# Side-chain substitutions in a nanobody against a transglycosylase SLT domain protein

The starting design is a nanobody (VHH) of 121 residues, set against a helical surface of a transglycosylase SLT domain-containing protein from Betaproteobacteria. Every structure and effect on binding described here is a model's plausible estimate, and none has been measured.

Target sequence: MQAASHYSIPAELLVAIVRQEGGQVGKVYPRSHGTYFGPYQISDKWLSTFAKWGYDAKVLTHNACANVYAGAYVLAYYKAREPNWQRAIARYNVGSLDTPDRVDAGTRYARKVIGHWWNIYTKWTASANGK

Starting nanobody, numbered sequentially rather than by an antibody scheme: QVQLQESGGGLVQAGGSLRLSCAASGRTSSIDFMGWFRQAPGTEREFVAAIDWDTGVTYYADSVKGRFTISIDKAKNTVYLQMNSLKPEDTAVYYCAAMVVSRSGRSTLYWGQGTQVTVSS

Folding the sequences together gives this model.
Amino acid sequence: MQAASHYSIPAELLVAIVRQEGGQVGKVYPRSHGTYFGPYQISDKWLSTFAKWGYDAKVLTHNACANVYAGAYVLAYYKAREPNWQRAIARYNVGSLDTPDRVDAGTRYARKVIGHWWNIYTKWTASANGK
Amino acid sequence: QVQLQESGGGLVQAGGSLRLSCAASGRTSSIDFMGWFRQAPGTEREFVAAIDWDTGVTYYADSVKGRFTISIDKAKNTVYLQMNSLKPEDTAVYYCAAMVVSRSGRSTLYWGQGTQVTVSS
């Protein structure tokens, strides 16, 4: 996961996020409050940011590497603005934590991602004799 | 470096309770999460519970929700696992873990030695 090291994001956390998002290369996900692209379900709210790097909606949808880099960037953006990983992960899902409903929804999302994050370590340490 | 020392394991009857403790030492200010895993013979080590060291937010596996409670005493650098309503299927070696995320983004887990919990029916 070169994207993870580029943005100083734990590779296991990026795997946990895509496991929770469940998106696919080549898929577009229209929702009531926006359109989302590819494996990391990148929101169309980021398109102006990524256009400066040549990452338009087509690239984000069909290029797996670009999609992973975009996901890593969004998480790093929020981590730079939050004091801990739990809040950064919550904002990946809900954008802001300015209302109790968004805090609740973001916290539920973050709990699932952090559970996946720890489970990834379980599989890795099982193969390394339980350390 | 972080060192972890567990205590509180033992034999207990089904329906009973145990409290596990894990004292952390070394570079404890770098810890992001503390947690508990367990491993029964012939199975993979499985996640049980974790707690965010800074915020106190807790995370539980579905199999233990409502029965197990993780908590911290930050002044003692200690994490606890209160296990209530124990079942024979909770029998396992329980491992304390600390997760540290470096400034470069590398995640490292530090493990305790494990403590045996045996639940008899």

The target's Trp118 lies among the binder's Phe33 (CDR1), Phe37 and Phe47 (framework), Ala50 (CDR2), and Met99 and Leu109 (CDR3). On one side, CDR2 residues Val57 and Tyr59 rest against the target's Arg111. On the other, CDR3 residue Val101 meets the target's Pro10, Trp85 and Trp117, while Ser107 and Leu109 meet its Tyr121.

Each variant is compared with its parent, the best design up to that point.

## D52S/S104G

With D52S/S104G, predicted binding is improved. Binder position 52 in CDR2 only grazes the target's Gln86, and position 104 in CDR3 its Ser8, both before and after. The gains appear nearby: the binder's Asp54 now packs against target Asn84, and its Thr55 packs against and hydrogen-bonds to target Gln86. Removing a charge may let CDR2 settle closer, but the effects of the two substitutions cannot be separated. This variant becomes the parent.

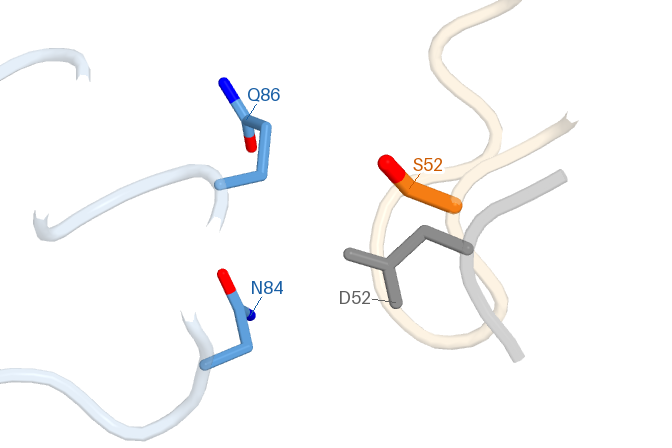
D52S near the target's Asn84 and Gln86, with the old side chain in gray, the new one in orange and target residues in blue. Dashes in these pictures mark polar contacts in a single prediction; a bond that most other predictions lack is treated as absent in the text.

## G35I

Computed binding goes down with G35I. The binder's Gly35, in CDR1, lies just within reach of target Trp118, and the isoleucine variant has no reliable bound structure. A branched side chain probably takes space that the indole ring needs. Glycine stays.

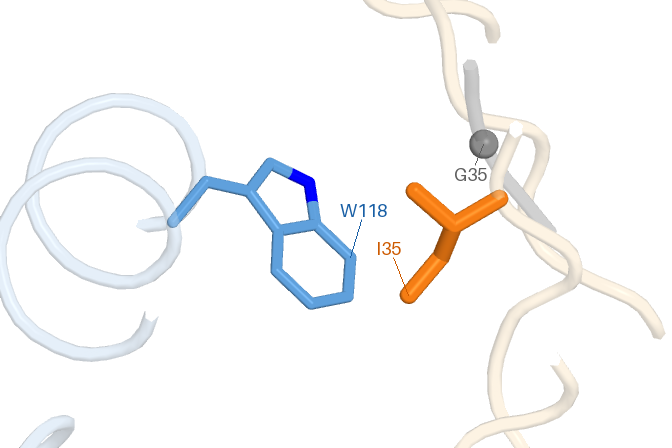
G35I beside the target's Trp118.

## S107Y

S107Y is strongly disfavored by the calculation. In the parent, CDR3 residue Ser107 lies against target Tyr121 and makes a backbone hydrogen bond with it. With tyrosine here, the model cannot place the binder convincingly, which suggests that a large ring does not fit between the loop and the target. The parent is retained.

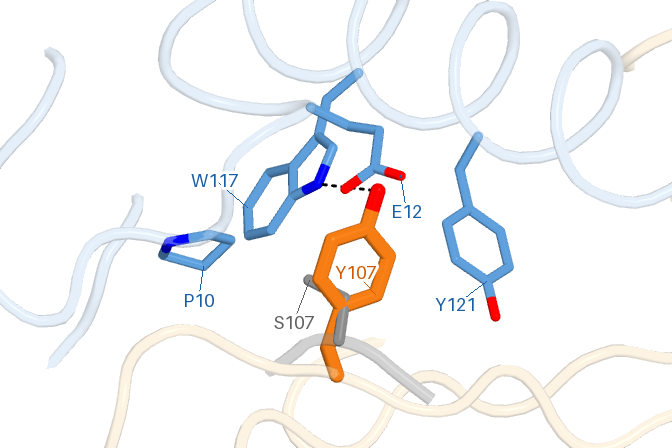
S107Y with the target's Pro10, Glu12, Trp117 and Tyr121.

## Y59R/V101S

Predicted affinity is much lower for Y59R/V101S, and the binding mode becomes uncertain. The parent's Tyr59 packs against target Arg111 and Ile114, and its Val101 against target Pro10, Trp85 and Trp117. Arginine would bring a positive charge near another arginine, while serine would strip nonpolar surface from a hydrophobic patch. Either could explain the loss, and neither is kept.

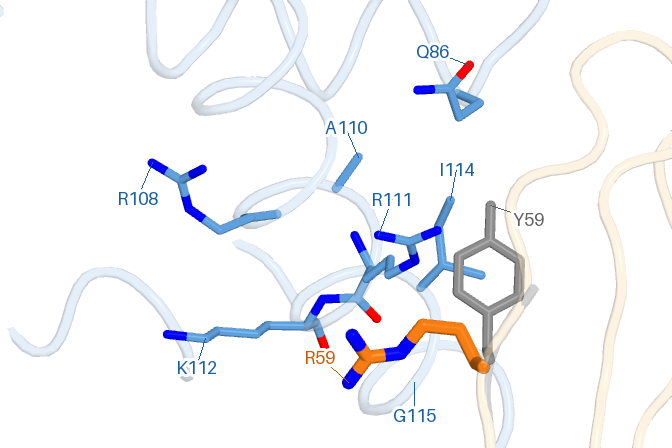
Y59R, with the variant superimposed on the parent's pose, near the target's Arg111, Ile114 and Gly115.

## S107A

S107A greatly improves predicted binding. The binder's serine had packed and hydrogen-bonded against target Tyr121, whereas alanine rests on target Pro10. The binder's Phe37 and Met99 now reach Tyr121, and its Glu44 forms a salt bridge with target Lys123. In exchange, binder Leu109 loses its contact with target Trp118 and its backbone hydrogen bond to Tyr121.

Taken with the tyrosine variant, this suggests that position 107 suits a small nonpolar group, which can lie against proline without leaving a hydroxyl to be satisfied. S107A is carried forward.

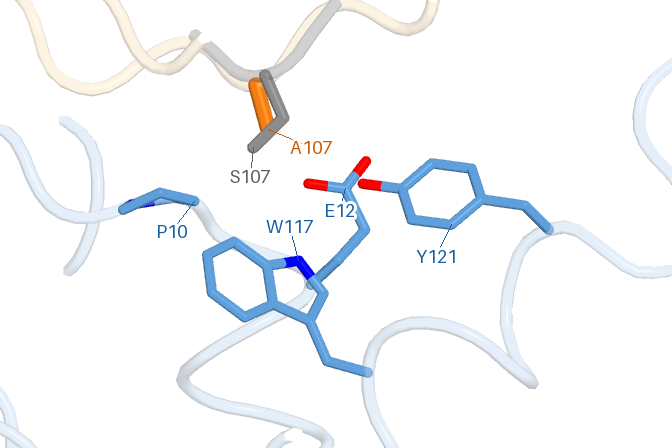
S107A with the target's Pro10, Glu12, Trp117 and Tyr121.

## Y59S

Computed binding goes up with Y59S. The CDR2 tyrosine had lain against target Arg111 and Ile114. Serine keeps the Ile114 contact and hydrogen-bonds to the target backbone at Arg111 and Gly115. The binder's Ser52 and Val57 also come to rest on target Gln86, although its Glu44 gives up the salt bridge to Lys123. A short, neutral side chain seems to let CDR2 approach the helix closely. The variant becomes the new parent.

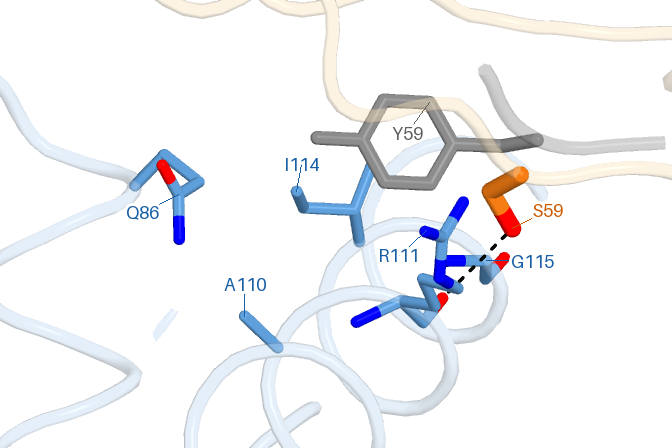
Y59S beside the target's Arg111, Ile114 and Gly115.

## L109Y

Predicted binding is reduced by L109Y. The CDR3 leucine packs against target Tyr121, and tyrosine reaches Trp118 as well. However, the binder's Phe37 and Met99 both lose touch with Tyr121. The larger ring apparently gains its contact at its neighbors' expense, so leucine is retained.

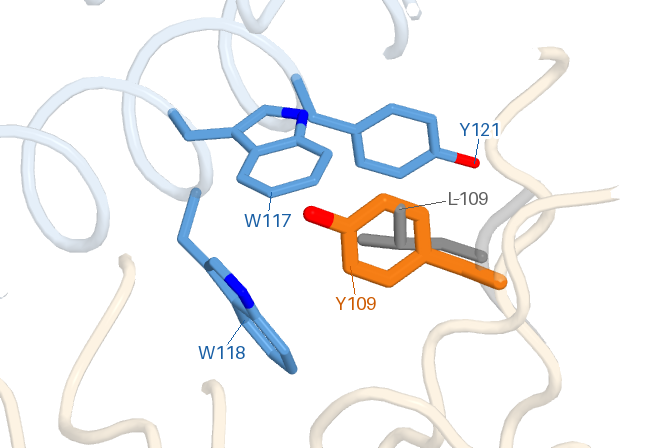
L109Y with the target's Trp117, Trp118 and Tyr121.

## F33I/D54Y

F33I/D54Y is computed to be highly unfavorable, and no dependable complex emerges. The parent's Phe33 spans target Trp85, Ile114, Trp117 and Trp118, while its Asp54 lies against target Asn84. Isoleucine probably covers the aromatic cluster less well than a flat ring, and tyrosine may crowd the Asn84 loop. Their separate effects are unknown, and the pair is dropped.

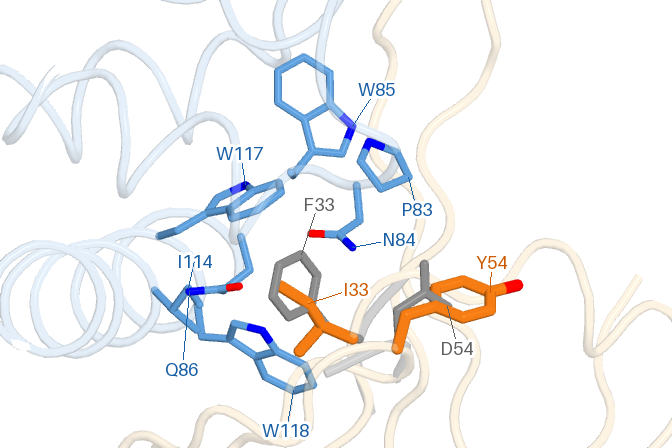
F33I/D54Y with the target's Asn84, Trp85, Ile114, Trp117 and Trp118.

## M99P

Predicted affinity falls steeply with M99P. The binder's Met99, near the start of CDR3, extends across target Trp117, Trp118 and Tyr121. With proline, the binder's position is unresolved. Proline lacks methionine's flexible reach and also constrains the backbone, so both packing and loop shape may suffer. Methionine stays.

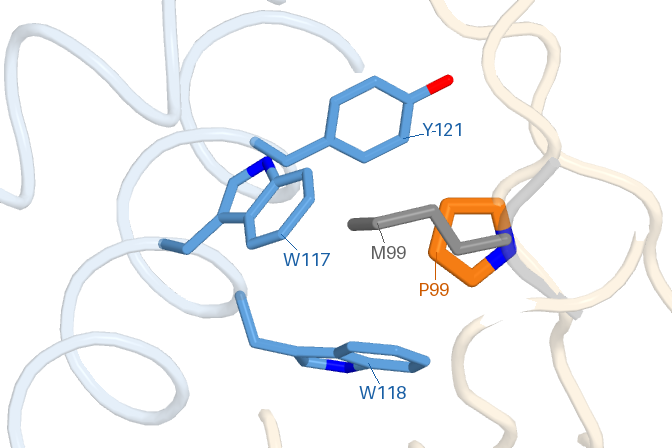
M99P facing the target's Trp117, Trp118 and Tyr121.

## T58D

T58D leaves predicted binding essentially unchanged. CDR2 residue Thr58 hydrogen-bonds to target Arg111 through both backbone and side chain. Aspartate preserves the backbone bond and replaces the other with a salt bridge. The cost of drawing a charge out of water may offset the added attraction. The parent keeps threonine.

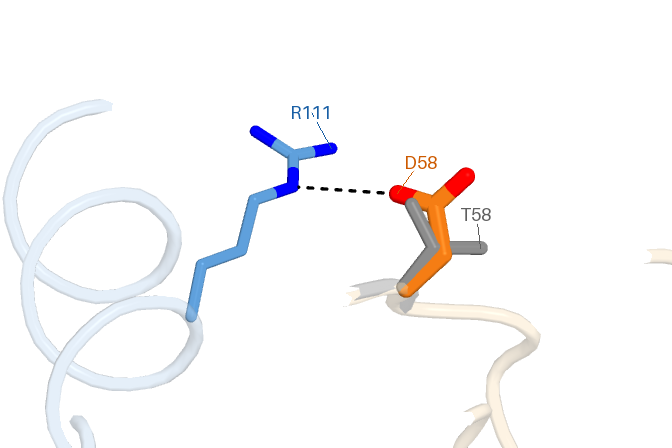
T58D next to the target's Arg111.

## T55L/G105M

The calculation strongly disfavors T55L/G105M and gives it no trustworthy pose. The parent's Thr55 packs against target Gln86 and makes a hydrogen bond that a leucine side chain cannot supply. Its Gly105, in CDR3, skims target Ser8, Ile9 and Pro10, where methionine may be too bulky. Either substitution could be responsible, and both are discarded.

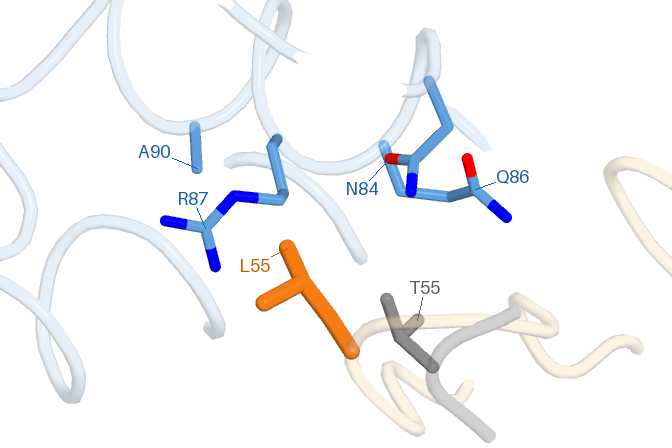
T55L with the target's Asn84, Gln86, Arg87 and Ala90.

## A50I/S59D

Computed binding goes down sharply with A50I/S59D. At binder position 50, isoleucine keeps alanine's contact with target Trp118 and adds Ile114. At position 59, aspartate merely packs against target Arg111, losing serine's Ile114 contact and its hydrogen bonds to the helix backbone.

Elsewhere, binder Phe47 leaves target Trp118, Phe37 leaves Tyr121 and Ser52 leaves Gln86. New contacts from binder Ala107 to Tyr121 and Leu109 to Trp118 evidently do not compensate. Extra bulk at 50 and a carboxylate's inability to donate hydrogen bonds at 59 are both plausible causes. The parent stands.

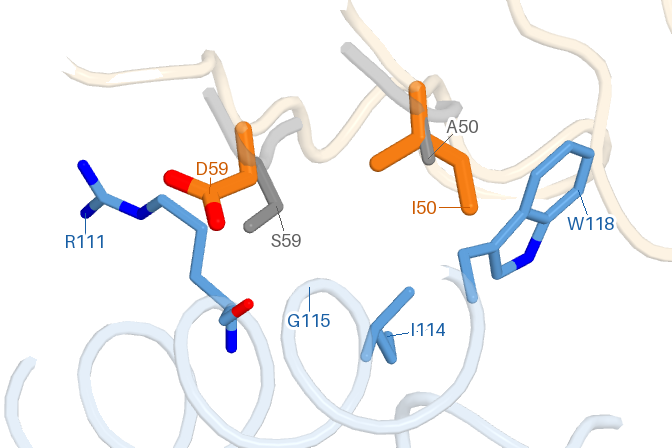
A50I/S59D against the target's Arg111, Ile114, Gly115 and Trp118.

## F33Y

F33Y lowers predicted affinity. Like phenylalanine, the CDR1 tyrosine packs against target Ile114, Trp117 and Trp118, but it loses Trp85 and hydrogen-bonds to the backbone of target Gln86. The binder's Ser52 slips off Gln86, while its Trp111 picks up target Trp124. Accommodating the hydroxyl may disturb the fit by more than the new bond repays. Phenylalanine is kept.

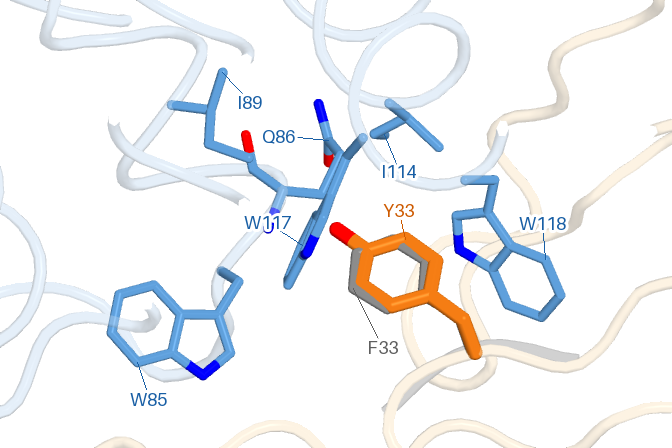
F33Y among the target's Trp85, Gln86, Ile114, Trp117 and Trp118.

## G35E

Predicted binding is greatly reduced by G35E. Where the binder's glycine only brushed target Trp118, glutamate presses against it, and the whole nanobody shifts. Binder Phe37 loses target Tyr121, Asp54 loses Asn84, and Ser59 loses its hydrogen bond to the Arg111 backbone. As with isoleucine, lack of room is the likely problem, perhaps compounded by burying a charge. The parent is unchanged.

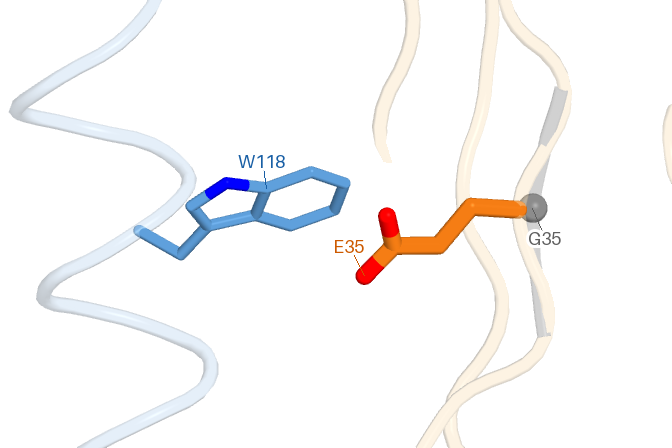
G35E at the target's Trp118, with the parent superimposed on the variant's pose.

## G35H

G35H is computed to be very unfavorable. Histidine could in principle stack with target Trp118, which the binder's glycine hardly touches, but no credible bound arrangement is found. Nonpolar, acidic and aromatic replacements have now all been disfavored here, pointing to size as the shared cause. Glycine again stays.

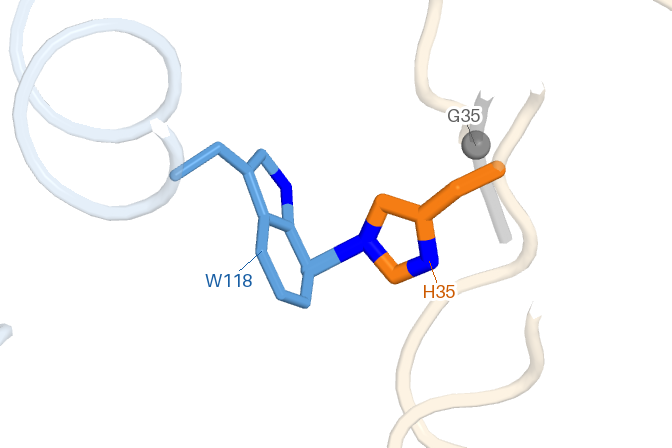
G35H beside the target's Trp118.

## G105R

Predicted affinity is lower with G105R. The CDR3 glycine passes lightly over target Ser8, Ile9 and Pro10, whereas arginine reaches to target Ser5. The contacts alone do not explain the decline, though the loop may depend on glycine's small size or backbone freedom. The substitution is not kept.

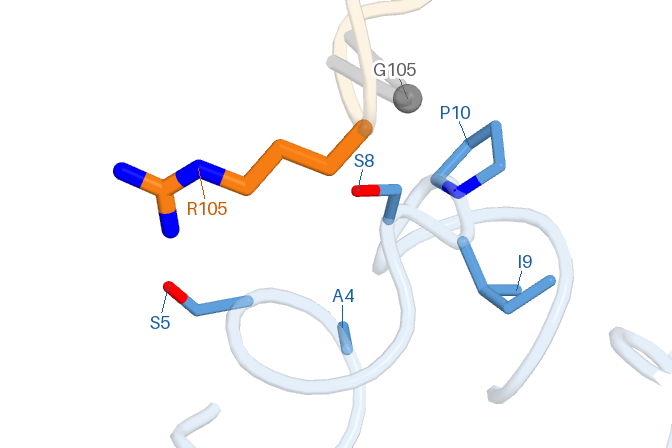
G105R near the target's Ser5, Ser8, Ile9 and Pro10.

## The final design

The best design overall carries D52S/Y59S/S104G/S107A. Its predicted binding is greatly improved over the starting design, and its interface is modelled with confidence.

Final sequence: QVQLQESGGGLVQAGGSLRLSCAASGRTSSIDFMGWFRQAPGTEREFVAAISWDTGVTSYADSVKGRFTISIDKAKNTVYLQMNSLKPEDTAVYYCAAMVVSRGGRATLYWGQGTQVTVSS

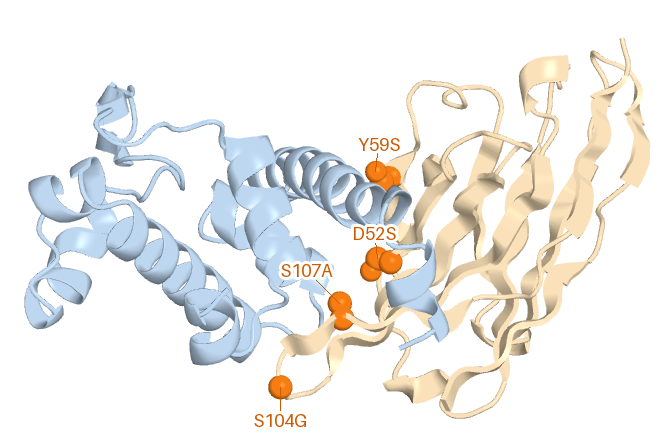
The final complex, with the target in pale blue, the binder in pale orange and the side chains that differ from the start as orange spheres.

## What this target wants from a binder

The predictions favor a close nonpolar fit around the target's Trp117, Trp118 and Tyr121. The binder supplies it with Phe33, Phe37, Phe47, Ala50, Ala97, Met99 and Leu109, and Val101 extends it to target Pro10 and Trp85. Single substitutions support phenylalanine over tyrosine at 33, methionine over proline at 99 and leucine over tyrosine at 109. Positions 50 and 101 were changed only in pairs, so their preferences are less certain.

Along CDR2, the calculations favor short polar side chains. Ser59 bonds to the target backbone at Arg111 and Gly115, Thr55 to target Gln86, and Thr58 to target Arg111, where a salt bridge brings no predicted gain. In CDR3 they favor a small nonpolar residue at 107, facing target Pro10, and glycine at 105. Ser52 and Gly104 are supported only as a pair.

The main thing to avoid is added bulk, especially at binder positions 35 and 107. A side chain that gains a contact while displacing its neighbors tends to lower predicted affinity, and every substitution retained in this design makes its residue smaller.